Interface edits in a minibinder against ribosomal protein uL23

The target is uL23, a protein of the large ribosomal subunit, from Candidatus Roizmanbacteria; the sequence used may be a single domain. The binding site combines its N-terminal region with a helix face and the C-terminal tail. All structures and binding outcomes described here come from computational prediction, not from measurement.

Target sequence: MTNIILKSPVVTEKATALAQKNVYAFIVSLLATKDQIRNAVESYYGVKVGSIRITIRKGKVQRVGKRMVPKLVANKKIAYITVTKGSISLFPKA

Starting binder, 88 residues: GGGYYPGDVPVDEIVKHLKSYKARFAFYMIMYVIKNIKKVSEMRRWIRNILKNLSKEDLDKLEELLKKHFGDDPHIKLVLEEIRKAKQ

Folding the sequences together gives this model.
């Protein structure tokens, strides 16, 4: 199994607003280091990364279907990536 | 509860058939977007941006796998429409 570093963009309005300031929020592998994240972003998007902040977002119990069966959502590692050269066009424009 | 939705399928088993890192990343991003974005117009915009950097070969393989594993899911039908547009 190939170890994927970047999993997905964070798709909230707040994350889209951060993109206007050249700060891009990605969900990344729980095992990913800052160096691995930097290399993946710079390689895939051709940008220069300045800094990376990491946050772990705890999983939550969510309701599934009409029967309200609880389901534990796994933890998420979120990387806030500041780009100093270039831009990432993945995030929709305002 | 075991309802039908993308999270019930072992994503790692499907991703093995995508050789390029770009296609694998696109697959994960698509699955996340369709699960987390409710407004169809926003969902389509994210999907279009995800697909921009994929080659025609990657788009063809992604379309094949999505049809095979998720073909009757209404959100996946929207993704397939965007893939066809990206190949034009």
């Amino acid at each position: 199994m190939t170890n994927i570093i970047l999993k997905s963009p964070v798709v909230t309005e707040k994350a889209t607003a951060l993109a206007q300031k050249n700060v891009y929020a990605f969900i990344v592998s729980l095992l990913a280091t800052k160096d691995q994240i930097r290399n993946a972003v710079e390689s895939y998007y051709g940008v220069k990364v300045g800094s990376i902040r990491i946050t772990i977002r705890k999983g939550k119990v969510q309701r599934v279907g009409k029967r309200m069966v609880p389901k534990l959502v796994a933890n998420k590692k979120i990387a806030y990536i500041t780009v100093t050269k270039g831009s990432i066009s993945l995030f929709p424009k305002a | 509860g075991g309802g039908y939705y993308p999270g019930d399928v072992p994503v790692d088993e499907i991703v093995k058939h995508l050789k390029s890192y770009k296609a694998r990343f696109a697959f994960y991003m698509i699955m996340y977007v369709i699960k987390n974005i409710k407004k169809v117009s926003e969902m389509r915009r994210w999907i279009r941006n995800i697909l921009k950097n994929l080659s025609k070969e990657d788009l063809d393989k992604l379309e094949e796998l999505l049809k095979k594993h998720f073909g009757d899911d209404p959100h996946i039908k929207l993704v397939l429409e965007e893939i066809r547009k990206a190949k034009q």

The starting binder engages the target mainly through helix 2 (Y21, K22, R24, F25, Y28, M29, Y32), loop residue I37 and helix 3 (W46, N49). It is the first baseline, meaning the best design so far, on which each variant is built and against which it is judged. All edits are in the binder.

1. Y21G/Y28F/M29W alters helix 2, where Y21 rests on target I4 and Y44, Y28 on target I4, and M29 on target P9 and L90. The predicted consequence is that binding worsens. The variant cannot be placed reliably on the target. Glycine removes a ring and tends to destabilize helices, while tryptophan may crowd the methionine's space, but these effects cannot be separated.

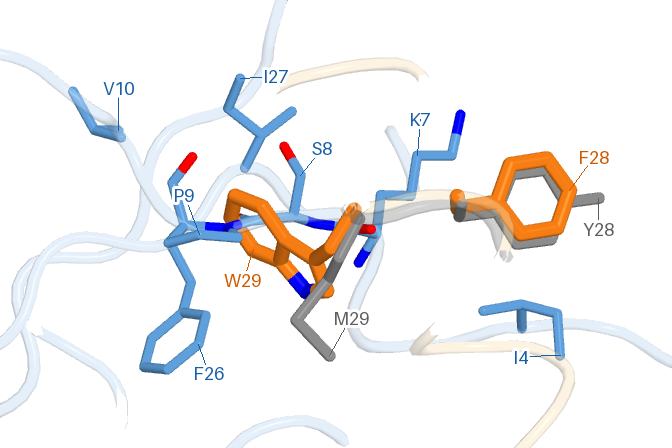
M29W and Y28F, laid onto the baseline pose near target I4, S8 and P9, with old side chains gray, new ones orange and target residues blue. In every panel, a dashed line is a polar contact in that particular model; a bond that most other predictions lack is treated as absent in the text.

2. Y28G/Y32I/W46Y replaces three aromatic residues: Y28 touches target I4, Y32 covers target S8, V11 and I27, and W46 lies against target P9, V11 and L90 through P92. As modeled, the edits appear to impair binding. No dependable pose emerges. All three side chains shrink, so lost nonpolar packing is a plausible cause.

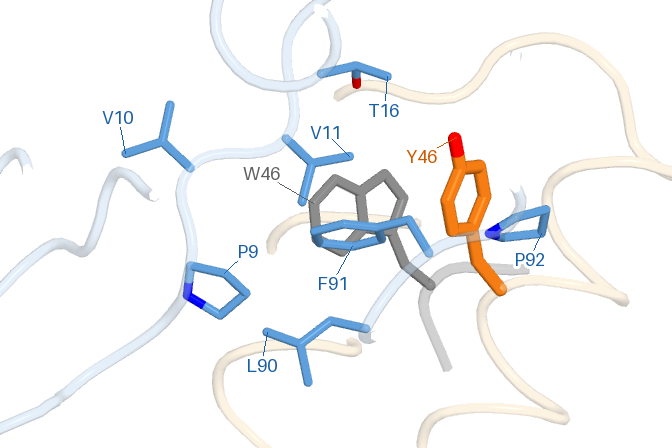
W46Y with target P9, V11, L90, F91 and P92.

3. F25R puts a charge in place of a ring that contacts target L6, K7, F26, Y44 and Y45. Predicted binding goes down. The pose becomes uncertain, suggesting that this baseline relies on the phenylalanine's packing against a largely aromatic patch.

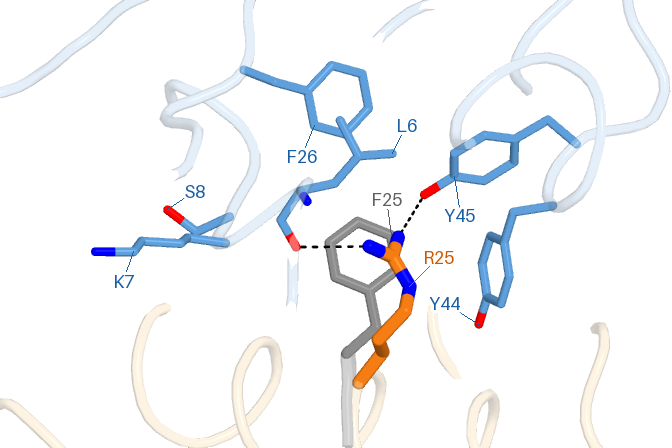
F25R with target L6, K7, F26, Y44 and Y45.

4. W46F reduces the indole that spans target P9, V11, L90, F91 and P92 to a single ring. The variant looks like a worse binder than the baseline in the prediction, and its position on the target is unresolved. Because the edit stands alone, aromatic character appears insufficient here; the indole's breadth or its NH group probably matters.

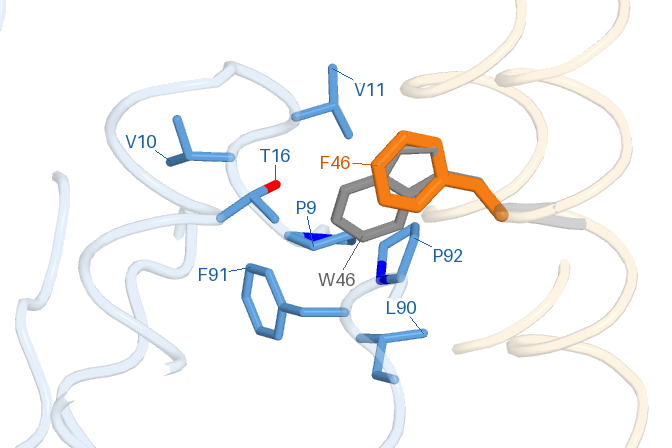
W46F, laid onto the baseline pose, with target P9, V11, F91 and P92.

5. D12E lengthens an acidic side chain in helix 1 that has no consistent contact with the target. Binding is predicted to hold. E12 also stays clear of the target, and binder R24 loses its contact with target I4 at no evident cost. The edit is not kept.

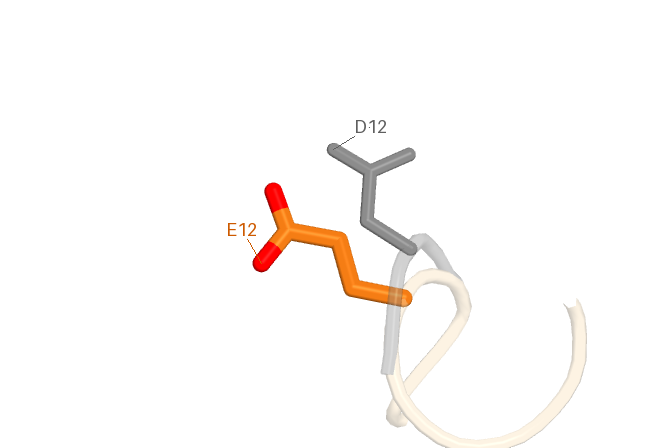
D12E, with the old binder laid onto the new pose and no target residue near enough to draw.

6. D12T/Y21D/I37L changes the noncontacting D12, the Y21 ring on target I4 and Y44, and I37, which leans on target V11. The modeled edits appear to leave binding unaffected. D21 reaches only target Y44, L37 still meets target V11, and binder R45 picks up target P92. The ring at position 21 seems dispensable, and leucine seems an adequate substitute at 37. The baseline is unchanged.

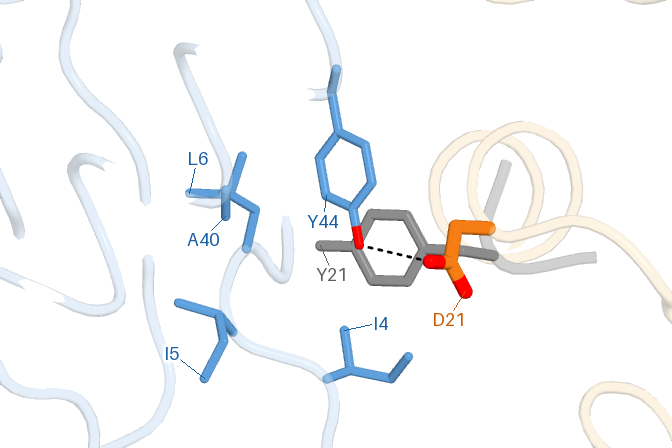
Y21D with target I4, L6 and Y44.

7. Y21D/R24K edits two residues that touch target I4, with Y21 also touching target Y44. Predicted binding stays about level. The pose is unreliable, however, so this tie is weak evidence and no contacts can explain it. Neither edit is retained.

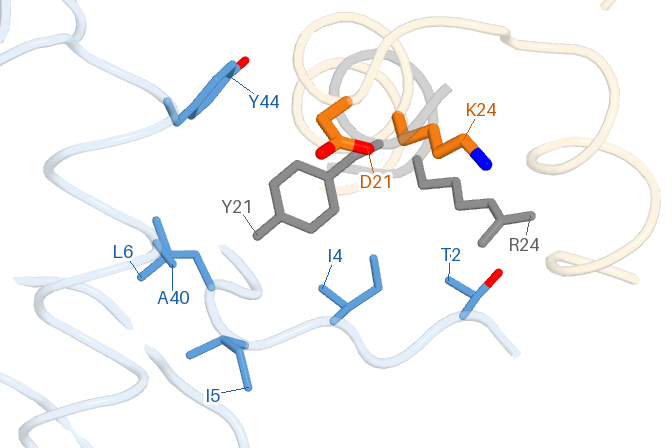
Y21D and R24K with target T2, I4 and Y44.

8. E42L replaces a helix 3 glutamate that makes no lasting target contact. The variant is predicted to be a better binder and becomes the baseline. L42 now packs against target P92, as does binder R45. Since R45 gains that contact in variant 6 without benefit, the likelier reason is leucine itself, which offers the proline ring a nonpolar partner in place of a carboxylate.

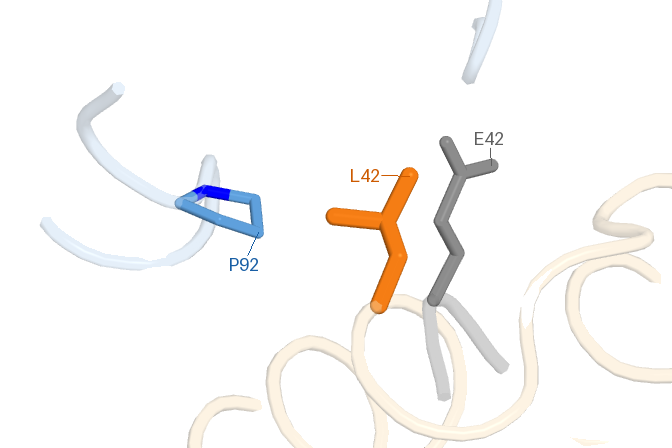
E42L with target P92.

9. F25R/N36Q removes the ring on target L6, K7, F26, Y44 and Y45 and lengthens N36, which only grazes target V11. In the prediction, binding improves, and both edits are carried forward. The binder shifts: R25 hydrogen-bonds to target Y44 and Q36 packs on target V11. Binder Y32 gives up target I27 but gains packing and a backbone hydrogen bond at target P9, binder K39 forms a salt bridge with target E13, and binder N49 stops packing on target L90. In this pose L42 lies on target E13 and T16. F25R alone is unfavorable in variant 3, so arginine probably suits only this new arrangement, which L42, Q36 or both may enable.

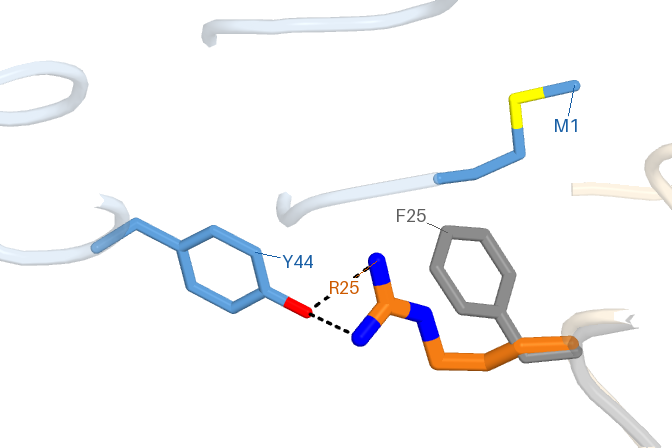
F25R with target M1 and Y44, the old binder laid onto the new pose.

10. R25V/Y32W/L42F changes R25, hydrogen-bonded to target Y44; Y32, which packs on target S8, P9 and V11 and hydrogen-bonds to S8 and the P9 backbone; and L42, on target E13 and T16. The modeled edits appear to impair binding severely. V25 scarcely reaches target Y44. W32 keeps the backbone bond but loses target S8 as a hydrogen-bond partner and trades target V11 for I27. F42 spreads across target V11 through E13 and T16, while binder W46 loses its hydrogen bond to T16. Added packing, including binder Y21 on target Y44 and N49 on target L90, apparently cannot offset the lost polar interactions.

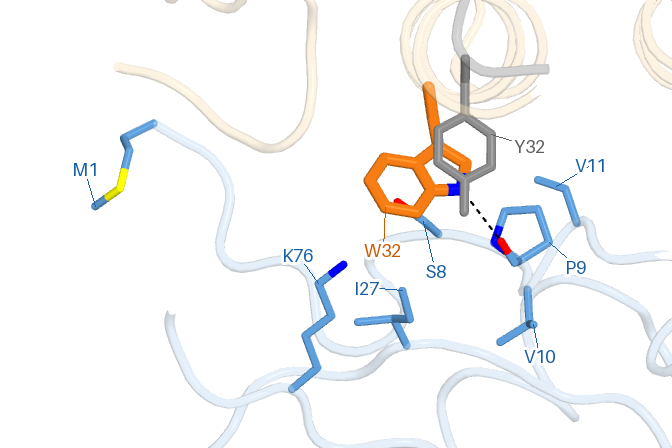
Y32W with target S8, P9, V11 and I27.

11. M29L/L42E/W46R replaces M29, on target P9 and L90; L42, on target E13 and T16; and W46, which covers target P9, V11, F91 and their neighbors and hydrogen-bonds to T16. Predicted binding goes down sharply, and no trustworthy pose remains. E42 would put like charge beside target E13, and R46 would put charge into a nonpolar patch; either could be responsible.

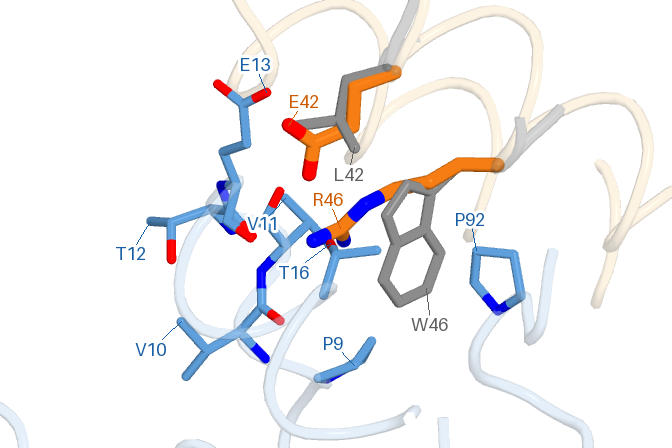
W46R and L42E, laid onto the baseline pose, with target P9, V11, E13, T16 and P92.

12. Y4S/L42Q changes binder Y4, a loop residue that brushes target M1, and L42, seated on target E13 and T16. The variant looks like a far worse binder in the prediction and has no well-defined pose. Glutamine is uncharged, which hints that position 42 needs nonpolar character as well as freedom from repulsion, although Y4S may contribute.

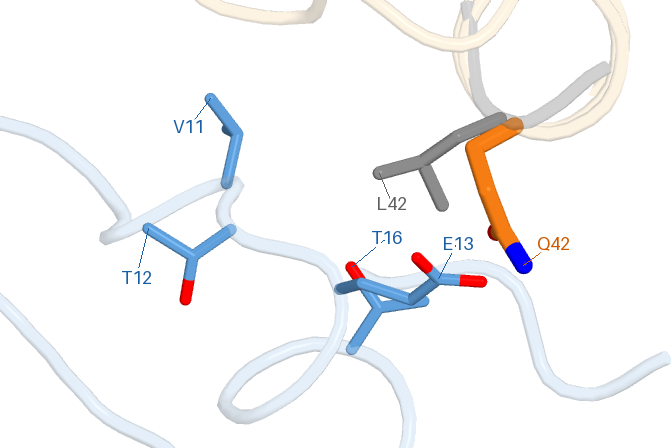
L42Q, laid onto the baseline pose, with target V11, T12, E13 and T16.

13. K39R/R45K/K52R exchanges basic residues. K39 pairs with target E13, R45 lightly touches target T16, Q20 and P92 through A94, and K52 skims target S89. Binding is predicted to worsen greatly, with no reliable placement. Charge is conserved throughout, and the contacts do not explain a loss this large.

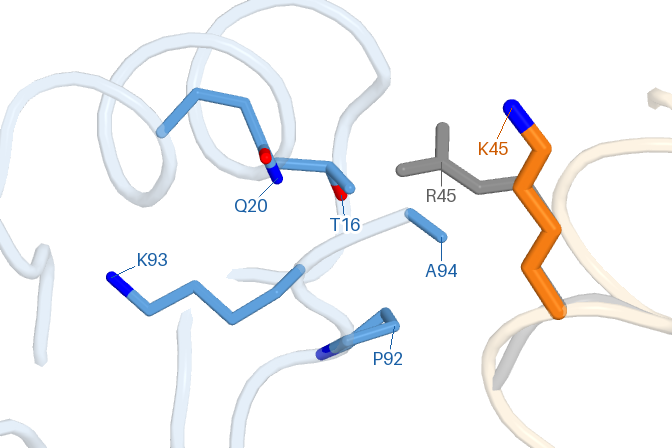
R45K, laid onto the baseline pose, with target T16, Q20, P92, K93 and A94.

14. Y32F/R45S/W46E removes the hydroxyl from Y32, which bonds to target S8 and P9, shortens R45 beside the target's tail, and replaces the W46 indole on target P9, V11, F91 and P92. The modeled edits appear to impair binding heavily. The pose is again undetermined. An acid in place of the indole is a strong suspect, given variant 4, but the cost of Y32F is not isolated.

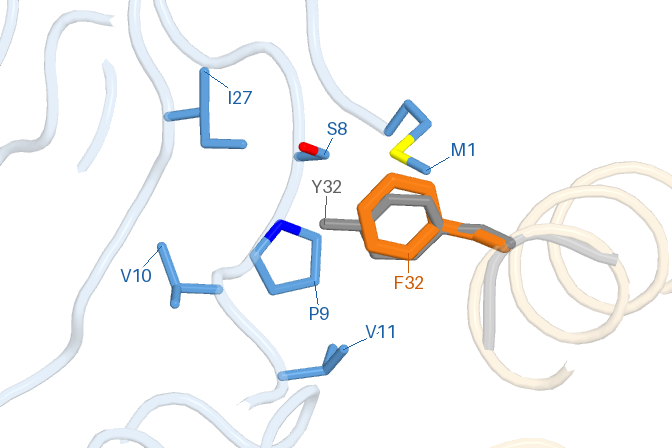
Y32F, laid onto the baseline pose, with target S8, P9 and V11.

15. R45F replaces the arginine that makes only glancing contact with target T16, Q20, P92, K93 and A94. Predicted binding goes up, and the variant becomes the baseline. F45 packs against target T16, P92, K93 and A94. A rigid ring probably fills the space between the target's helix and tail better than a flexible chain, and it removes a positive charge near target K93.

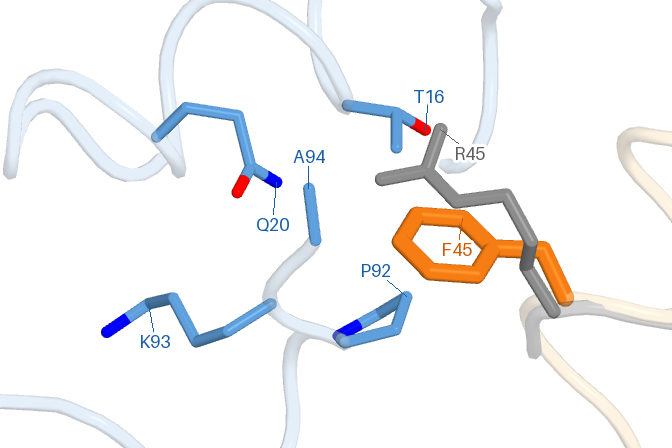
R45F with target T16, Q20, P92, K93 and A94.

16. M29Y/F45V enlarges M29, on target P9 and L90, and shrinks F45, on target T16 and P92 through A94. The variant is predicted to be a much worse binder than the baseline. The pose moves, with V45 retaining only target P92 and Y29 contacting target K7, S8, P9 and L90. Binder Y32 loses both hydrogen bonds and its packing on target P9, despite gains elsewhere on target I4 and L90. Valine is probably too short to hold the tail and is poorly suited to helices, though Y29 may share in the shift.

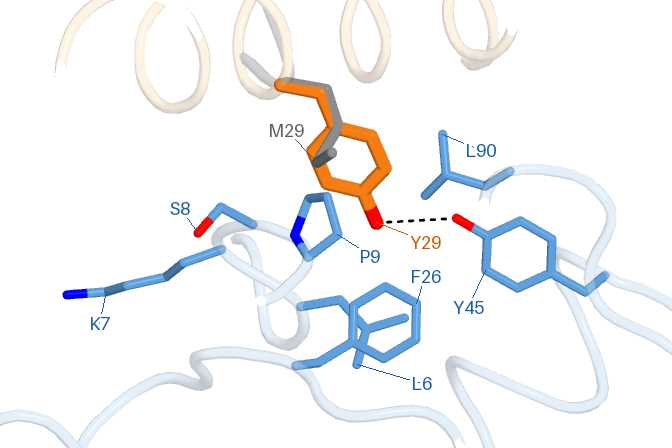
M29Y with target K7, S8, P9 and L90, the old binder laid onto the new pose.

17. G2M/F45V/I50L changes G2 and I50, neither in regular contact with the target, along with F45 on target T16 and the tail. In the prediction, binding worsens markedly, and the binder finds no convincing pose. F45V is the only edit shared with variant 16, which strengthens the inference that the ring matters.

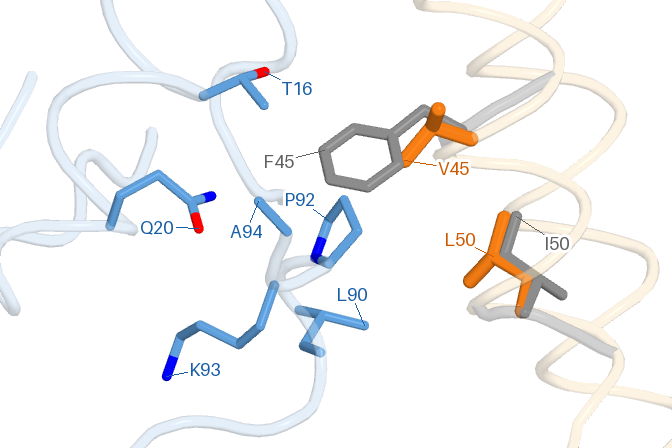
F45V and I50L, laid onto the baseline pose, with target T16, L90, P92, K93 and A94.

18. Y28Q/M29Y/I50L changes Y28 and I50, which lack stable target contacts in this baseline, and M29, on target P9 and L90. The modeled edits appear to enhance binding, and all are kept. Y29 preserves both contacts and adds target M1, while Q28 brushes target M1 and L50 brushes target L90. The tyrosine's greater reach may help, but no edit is isolated. M29Y and I50L are compatible with a gain when F45 is present, pointing further to F45V as the liability in variants 16 and 17.

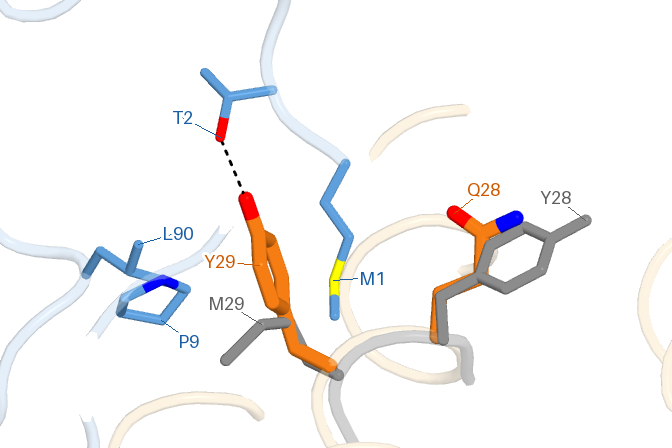
M29Y and Y28Q with target M1, T2, P9 and L90.

Variant 18 is the best design overall, carrying F25R/Y28Q/M29Y/N36Q/E42L/R45F/I50L. Its interface is modeled with confidence, and its predicted binding is far better than that of the starting binder.

Final sequence: GGGYYPGDVPVDEIVKHLKSYKARRAFQYIMYVIKQIKKVSLMRFWIRNLLKNLSKEDLDKLEELLKKHFGDDPHIKLVLEEIRKAKQ

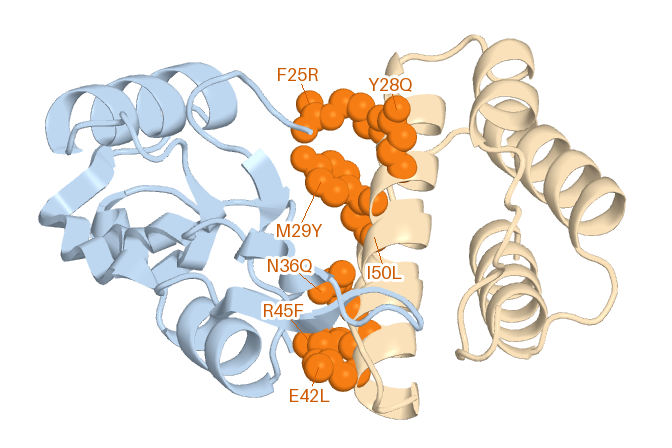
The final complex, with the target pale blue, the binder pale orange and side chains that differ from the start shown as orange spheres.

The predictions favor a nonpolar core on binder helix 3. Position 46 is best as tryptophan, covering target P9, V11, F91 and P92 and hydrogen-bonding to T16. Position 45 favors phenylalanine between target T16 and the tail, and position 42 favors leucine against target E13 and T16. On helix 2, tyrosine at 32 combines packing with hydrogen bonds to target S8 and the P9 backbone, and tyrosine at 29 spans target M1, P9 and L90. Binder Q36 and I37 flank target V11.

Around this core, the favored design places polar partners: binder K39 for target E13, N49 for the backbone of target S89 and L90, and R25 for target Y44, the last favored only in the shifted pose. The predictions argue against smaller or charged residues at 46, valine at 45 and polar residues at 42, although much of that evidence comes from combined edits. They also discourage trading hydrogen bonds for bulk, or assuming that swaps of like charge are harmless.